Edits to a nanobody directed at a bacterial cell wall hydrolase

The target was a cell wall hydrolase from a Clostridiaceae bacterium, and the sequence used may represent one domain of the protein. The site was a surface of loops and strands that combined aromatic and acidic side chains. The binder was a nanobody (VHH) of 121 residues. No experimental measurements underlie this work; all structures and binding outcomes were predictions.

Target sequence: MNFIYNGKIYASLKVMADALGLKTLYEEVSDSILLTRHSFYFNANYTYEDLYWLSRIVHAEAAHESYEGKVAVANVVLNRVRHDSFPDTIYGVIFDKAGGVQFTPVAAGTIYNDPSEEAIRAAKDALNGYNNVSWCLFFFNPKLAKSFWIADTCDFYKSIGNHDFYF

Starting nanobody sequence: QVQLQESGGGLVQAGGSLRLSCAASRSISKGFIMNWYRQPPGMQRELVATINDKDRIAYADSVKGRFTISRDRARNTVYLQMNSLKPEDTGVYYCNAKHPLGSAYDFERYWGQGTQVTVSS

The two are predicted to dock like this:
């Protein structure tokens, strides 16, 4: 691992650079890692707070789901952010109470638990544009659900793992 | 209220094409999500294609690349172009409209009567 110089912080640089949309390049002459602003503009799809909350809701809702199941949950949140009738931030969608508590982990407090590496990776990939559920706005686990209003009122798209995804 | 009438179904050989039409009794220009469903013999109705109020489109995996949904807002009509038809595409095809009532959680839904599509080998 090569460290940068002049007082820069080196804790997990590649992860931090990816989260900030920065490109890392090893420069042999100076034996340092360069962060480029041009990559930052092209890859800056989200803030640290976006990844912070998205990875936590993914973990809380889908810890035992596959990578694809985690990406799918992340994308339901992001699809809501893009929809006019939902809050326009990831935090706002997750903590929205206008139609009641939208996510059980918010009420239960599990939203504050540290996410797994797979949940972080799935959240990053969704934020960078990997979307496996089209414009779906709802999901639920039909074996655990106490209410089936989503299945009764929304349009089924597909199942991924234990979750059914709806428009 | 909206009435939907499907047409264009029929008997076609495998590999053939059909174009289904769904005429709406009033404007579907703003706020409407339009869907095509099918019900294969002895099976549950399944979503085939959808076009939302911002013209984003999704297809069932089984029809991707073969079917195309489109909307003519001026004619209040939705189409499903079905190419490279297979016997498993056989079923009753239903047009469906979903109209939001100002909330993400509150919709009116309207169904057509259905049109039979039969694909012979």
């Amino acid at each position: 691992m090569n460290f940068i110089y002049n007082g820069k912080i080196y804790a997990s640089l590649k992860v931090m650079a990816d989260a900030l949309g920065l490109k890392t390049l090893y420069e042999e002459v100076s034996d340092s890692i360069l962060l480029t602003r041009h990559s930052f503009y092209f890859n800056a799809n989200y803030t640290y707070e976006d990844l912070y909350w998205l990875s936590r809701i993914v973990h809380a809702e889908a810890a035992h789901e596959s990578y694809e199941g985690k990406v799918a949950v992340a994308n339901v949140v992001l699809n809501r952010v893009r929809h006019d009738s939902f809050p326009d931030t990831i935090y706002g969608v997750i903590f929205d109470k206008a139609g009641g508590v939208q996510f059980t982990p918010v009420a239960a407090g599990t939203i504050y638990n540290d996410p797994s590496e797979e949940a972080i990776r799935a959240a990053k990939d969704a934020l960078n544009g990997y979307n496996n559920v089209s414009w779906c706005l709802f999901f639920f686990n039909p074996k655990l659900a106490k209410s089936f209003w989503i299945a009764d009122t929304c349009d089924f798209y597909k199942s991924i793992g234990n979750h059914d995804f709806y428009f | 209220q909206v009435q939907l009438q499907e047409s264009g179904g029929g008997l076609v050989q495998a590999g053939g094409s059909l174009r289904l039409s769904c005429a709406a009794s009033r404007s579907i220009s703003k706020g409407f999500i339009m869907n095509w469903y099918r019900q294969p013999p002895g099976m549950q109705r399944e979503l085939v294609a959808t076009i939302n109020d911002k013209d984003r489109i999704a297809y069932a995996d089984s029809v991707k690349g073969r079917f195309t949904i489109s909307r003519d807002r001026a004619r209040n009509t939705v189409y499903l172009q079905m190419n490279s038809l297979k016997p498993e595409d056989t079923g009753v095809y239903y047009c469906n409209a979903k109209h939001p009532l100002g909330s993400a959680y509150d919709f009116e839904r309207y169904w057509g009567q259905g049109t039979q599509v039969t694909v012979s080998s």

Residues were numbered sequentially along each chain, without an antibody numbering scheme. In the starting model, binder I33, T50, N52 and R56 surrounded target W135, while binder L47, T50 and A58 lay against target F167. Binder Y37, K98 and R109 engaged target D155, and binder K54 paired with target D84. From CDR3, Y105 contacted target F86, Q102, F138 and W149. Each mutant was made from, and compared with, the best design up to that point, called the parent.

Mutant 1. When I33N was applied to the binder, predicted binding went down. I33, in CDR1, had rested against W135 in a target loop, and the mutant yielded no reliable pose. Asparagine is close to isoleucine in size but polar, so it probably made a poorer partner for the indole ring. The starting design remained the parent.

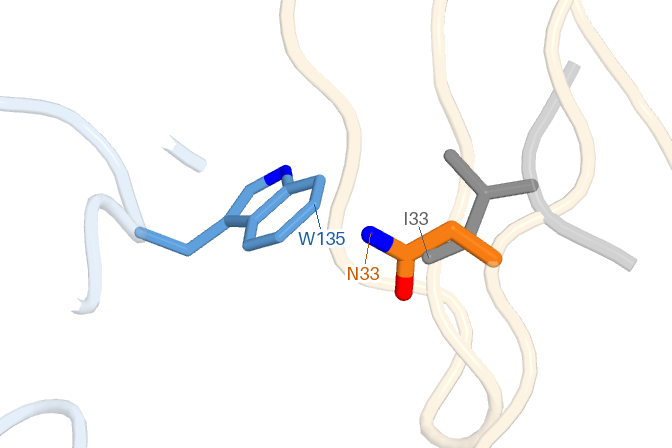
Binder edit I33N beside target W135, with the old side chain in gray, the new one in orange and target residues in blue. The close-ups each come from a single predicted structure, whose polar contacts are dashed; the text goes by what most predictions agree on, which may be fewer bonds.

Mutant 2. Following N52S, predicted affinity increased relative to the parent. This CDR2 position touched target W135 with either side chain. Nearby, binder D53 gained contact with target H83 and a hydrogen bond to the backbone of target D84, and framework Y37 packed against target D155. Binder A104 and Y105 lost their packing on target F86, and Y105 also that on target Q102. The smaller serine may have let the binder settle differently, although this mixed exchange did not clearly explain the gain. N52S was carried forward.

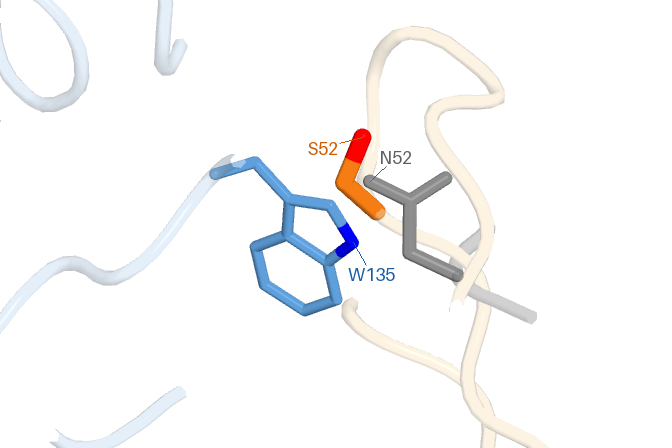
Binder edit N52S beside target W135.

Mutant 3. T50W amounted to a large downgrade in predicted binding. T50, in CDR2, had touched both W135 and F167 of the target, and the tryptophan mutant could not be placed with confidence. A position already in contact with two aromatic side chains probably had no room for a third. The edit was dropped.

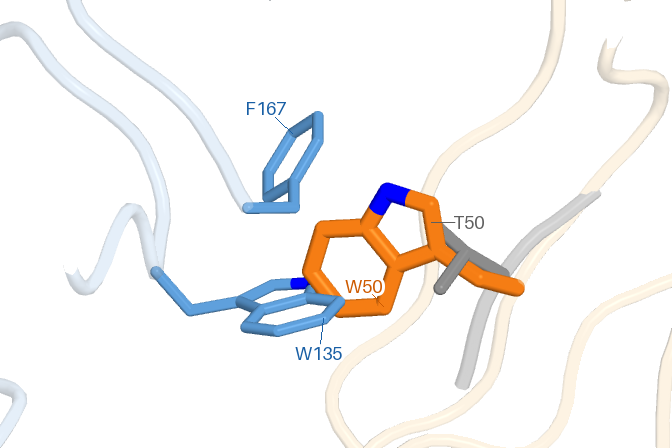
Binder edit T50W with target W135 and F167.

Mutant 4. With A58Y and R109T applied together, modelled binding fell sharply. A58 in CDR2 had lain against target F167, whereas R109 in CDR3 only grazed target T153 in this parent. No dependable pose emerged. Tyrosine may have crowded a space that suited a methyl group, and threonine removed a positive charge near an acidic part of the target, but the two effects could not be separated. Neither edit was kept.

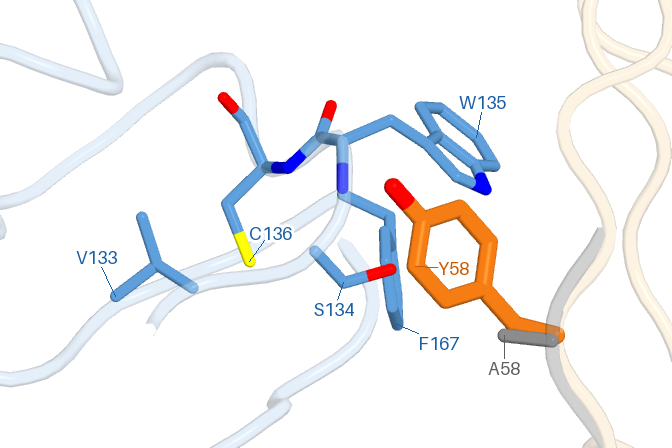
Binder edit A58Y with target V133, S134, W135, C136 and F167.

Mutant 5. After D53E, computed affinity decreased greatly against the parent. D53, in CDR2, had contacted target H83 and hydrogen-bonded to the backbone of target D84, despite lying near that residue's own negative charge. The mutant had no well-defined binding mode. Glutamate retains the charge but adds a methylene, which may have spoiled the fit against this loop or brought the two acids closer. D53 was retained.

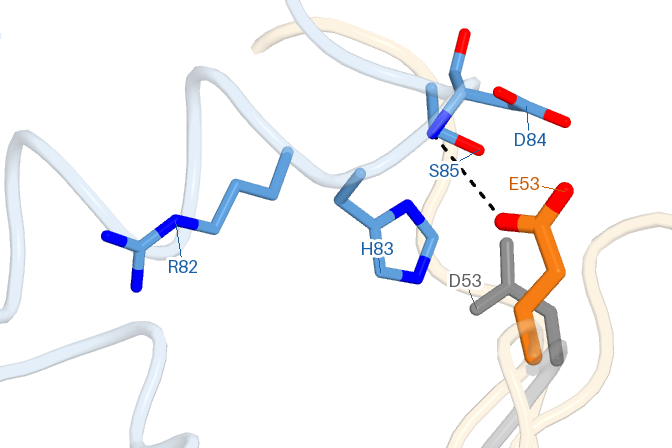
Binder edit D53E beside target R82, H83, D84 and S85.

Mutant 6. K98R registered as an upgrade to predicted binding. In the parent, this CDR3 lysine formed a salt bridge with D155 on a target strand. Arginine preserved the bridge and added a hydrogen bond to the backbone of target F167, plausibly because its longer, branched guanidinium end could serve both partners more readily. Binder L101 also came against target F138, while binder F107 left that residue and binder S103 left target G99. The mutant became the parent.

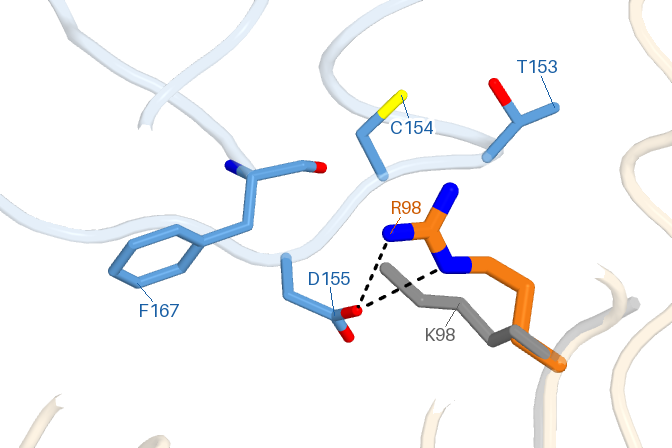
Binder edit K98R with target T153, C154, D155 and F167.

Mutant 7. When I33F and K54E were introduced, predicted binding went down steeply. I33 in CDR1 had packed against target W135, and K54 in CDR2 had formed a salt bridge with target D84. The mutant gave no trustworthy pose. Extra bulk beside the tryptophan and an acid facing an acid were both plausible causes, and this mutant alone could not distinguish them. Both edits were discarded.

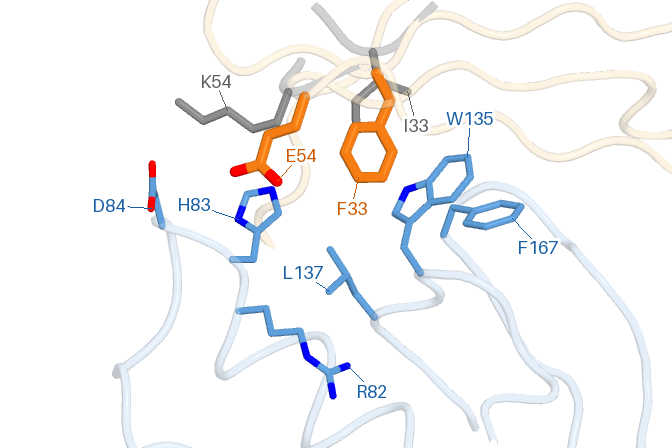
Binder edits I33F and K54E with target R82, H83, D84, W135, L137 and F167.

Mutant 8. Following I57M and R109N, expected affinity was far below that of the parent. I57 in CDR2 had only brushed target S134 and W135. R109 in CDR3 now formed a salt bridge with target D155 and a hydrogen bond to the backbone of target T153. The complex could not be modelled reliably. A short, neutral asparagine cannot supply a salt bridge, making R109N a reasonable suspect, though methionine may also have contributed. The parent was unchanged.

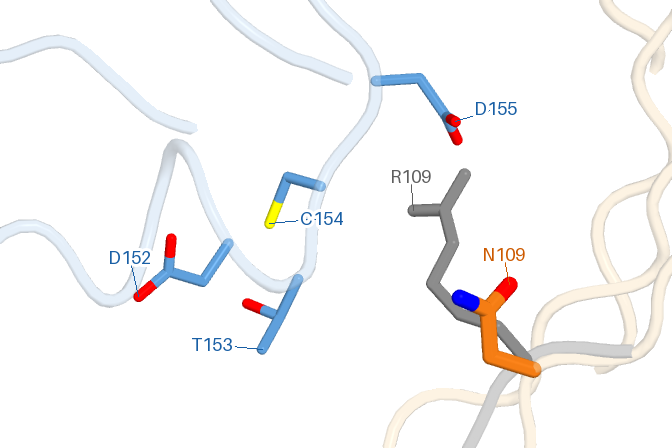
Binder edit R109N with target D152, T153, C154 and D155.

Mutant 9. The pair D53S and L101D was a downgrade in modelled binding. In CDR2, D53 had made only marginal contact with target H83 in this parent, whereas serine packed against H83 and D84 and hydrogen-bonded to H83 and the D84 backbone. In CDR3, L101 had rested on target F138; aspartate made no persistent contact, and binder P100 met F138 instead. Replacing a hydrophobic partner of that ring with a charge may have outweighed the serine contacts, but neither edit was tested alone. Neither was kept.

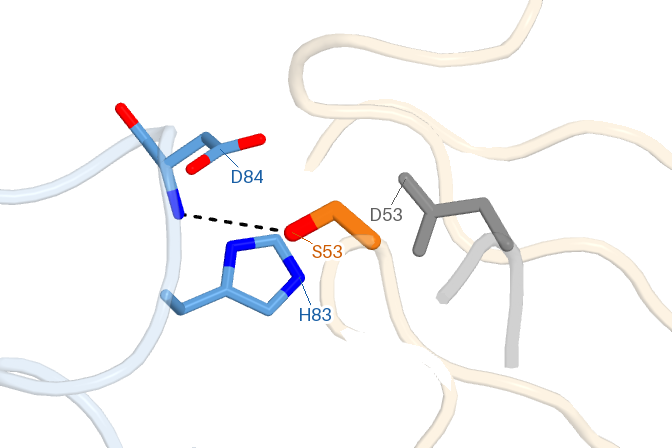
Binder edit D53S beside target H83 and D84.

Mutant 10. With I33F applied alone, predicted binding went down markedly. The CDR1 isoleucine had contacted target W135, and phenylalanine again left the pose uncertain. This edit was therefore sufficient for a loss like that of mutant 7, leaving the effect of K54E unknown. Taken with I33N, the result suggested that the position needed a side chain both hydrophobic and compact. I33 was retained.

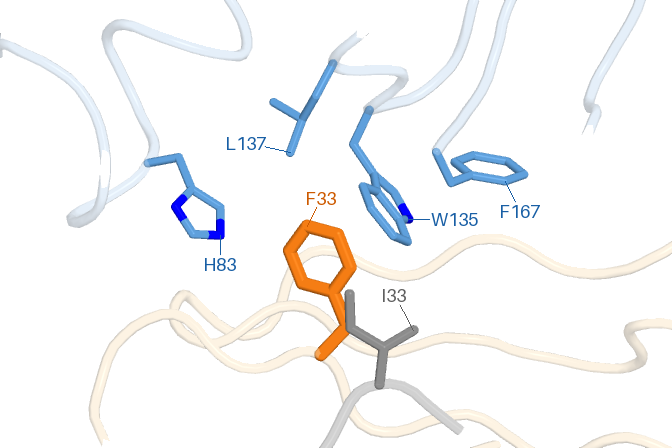
Binder edit I33F with target H83, W135, L137 and F167.

Mutant 11. After R98I, computed affinity decreased greatly relative to the parent. The CDR3 arginine had bound target D155 and the backbone of target F167, and no convincing pose was found without it. An isoleucine side chain offers neither charge nor hydrogen bonds, which suggested that this site needed a long, basic residue. The edit was rejected.

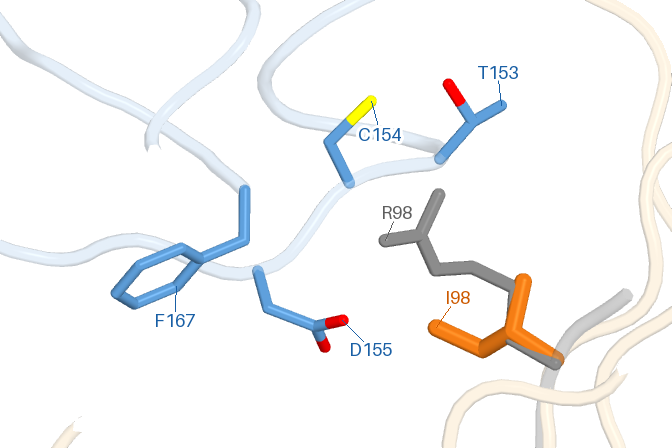
Binder edit R98I with target T153, C154, D155 and F167.

Mutant 12. R56Q with R98K counted as a downgrade to predicted binding. In CDR2, glutamine preserved the packing and backbone hydrogen bond that R56 made with target W135, and removed a like-charge approach to target R82. In CDR3, lysine kept the salt bridge to target D155 but hydrogen-bonded to the backbone of target T153 instead of F167. Binder F107 replaced L101 against target F138, and binder P100 and R109 gained contacts with target S85 and T153, respectively. The loss agreed with the preference for arginine in mutant 6, although R56Q could have shared in it. Both arginines stayed.

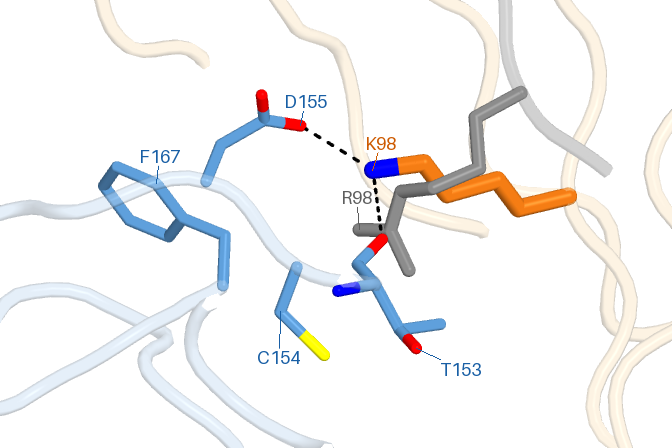
Binder edit R98K with target T153, C154, D155 and F167.

Mutant 13. When Y105F and R109K were applied, modelled binding stayed about flat. Both positions lay in CDR3, and neither ring at 105 held a stable target contact in these models. K109 gave up the arginine's salt bridge to target D155, but packed on target T153 and hydrogen-bonded to the backbone of target D152. Binder R98 took over the bond to the T153 backbone. This rearrangement may have compensated, and it indicated that the second bridge to D155 was dispensable here. The parent was kept.

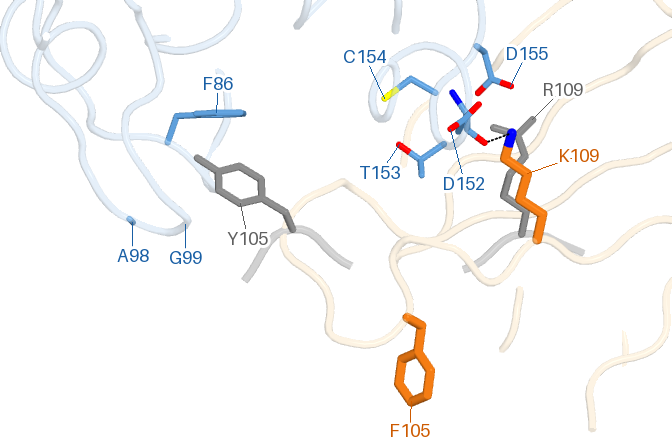
Binder edits R109K and Y105F with target F86, A98, G99, D152, T153, C154 and D155.

Mutant 14. Following D53N and Y105I, predicted affinity decreased against the parent. CDR2 position 53 only skimmed target H83 before and after, and CDR3 position 105 had no lasting target contact in either model. The contacts did not explain the loss. Both edits were dropped.

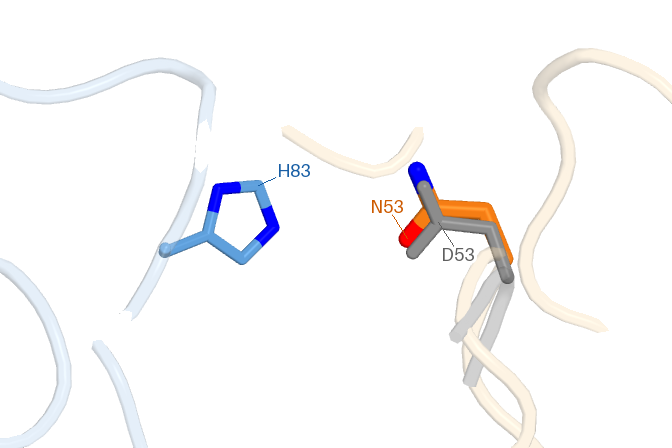
Binder edit D53N beside target H83.

Mutant 15. S52N together with A104P was an upgrade to computed binding. The first edit restored the original CDR2 asparagine, which packed against target W135 as serine had. CDR3 position 104 made no consistent contact as alanine or proline, and binder R56 lost its backbone hydrogen bond to target W135. The contacts thus offered no reason for the gain. Proline may have stiffened CDR3 favorably, but its effect was not isolated, and mutant 2 had favored serine at 52 in another background. Both edits were carried forward.

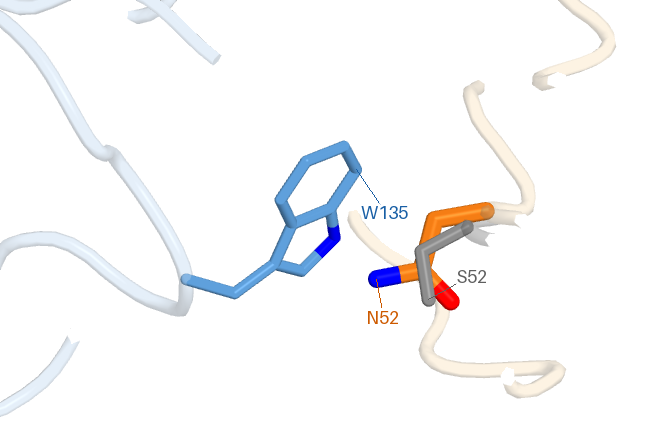
Binder edit S52N beside target W135.

Mutant 16. With I57T and P100R applied, predicted binding went up. CDR2 position 57 remained in only light contact with target S134 and W135. In CDR3, P100 had lacked a steady partner, whereas arginine hydrogen-bonded to target S85. Binder P104 came against target S85 and F86, and binder Y105 against F86, while binder L101 left F86 and binder F107 left target T153. A long hydrogen-bond donor may have helped seat CDR3 on this target loop, though the gain belonged to the pair. Both edits were kept.

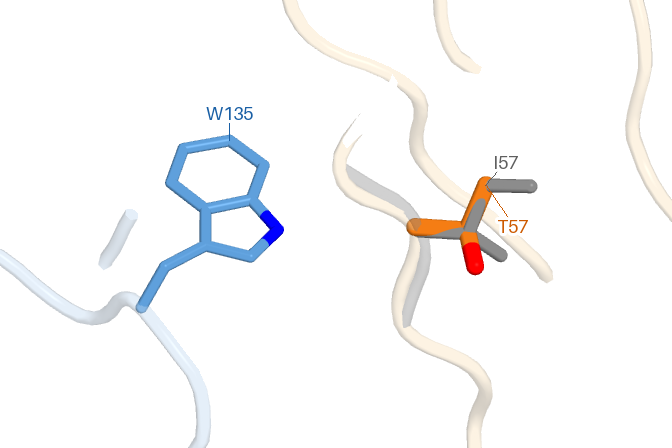
Binder edit I57T beside target W135.

Mutant 16 was the best design overall, with a confidently modelled interface and far better predicted binding than the start. It differed from the starting nanobody by I57T, K98R, P100R and A104P, position 52 having returned to asparagine.

Final nanobody sequence: QVQLQESGGGLVQAGGSLRLSCAASRSISKGFIMNWYRQPPGMQRELVATINDKDRTAYADSVKGRFTISRDRARNTVYLQMNSLKPEDTGVYYCNARHRLGSPYDFERYWGQGTQVTVSS

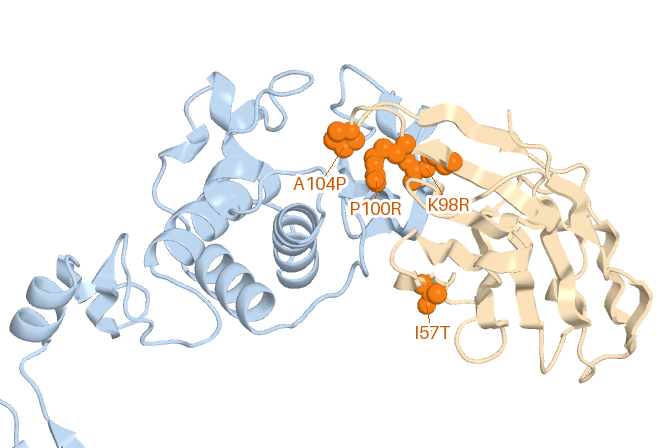
The final complex, with the target in pale blue, the binder in pale orange and side chains that differ from the start as orange spheres.

Around target W135 and F167, the predictions favored modest side chains: compact, hydrophobic isoleucine at binder position 33, threonine at 50, asparagine or serine at 52, and alanine at 58, with L47 and R56 completing the packing. Aromatic replacements at 33 and 50 were strongly disfavored, as was a pair of edits that placed tyrosine at 58. A polar asparagine at 33 also fared worse.

At target D155, the predictions favored a basic partner at binder position 98, with arginine ahead of lysine and isoleucine strongly disfavored. In the final model, binder N35, Y37 and R109 also engaged this acid. Lysine was tolerated at 109, whereas both double mutants with a neutral residue there fared far worse.

Along the target loop from H83 to F86, the favored design paired binder K54 with D84, R100 with S85, and P104 with S85 and F86; lengthening binder D53 to glutamate was strongly disfavored. Binder Y105 lay among target F86, G99, Q102, F138 and W149, and framework D61 and K64 reached target K158 and Y157, respectively, although no mutant isolated these roles. Overall, the predictions favored a close fit against the target's aromatic rings and long, basic side chains toward its acids and backbone.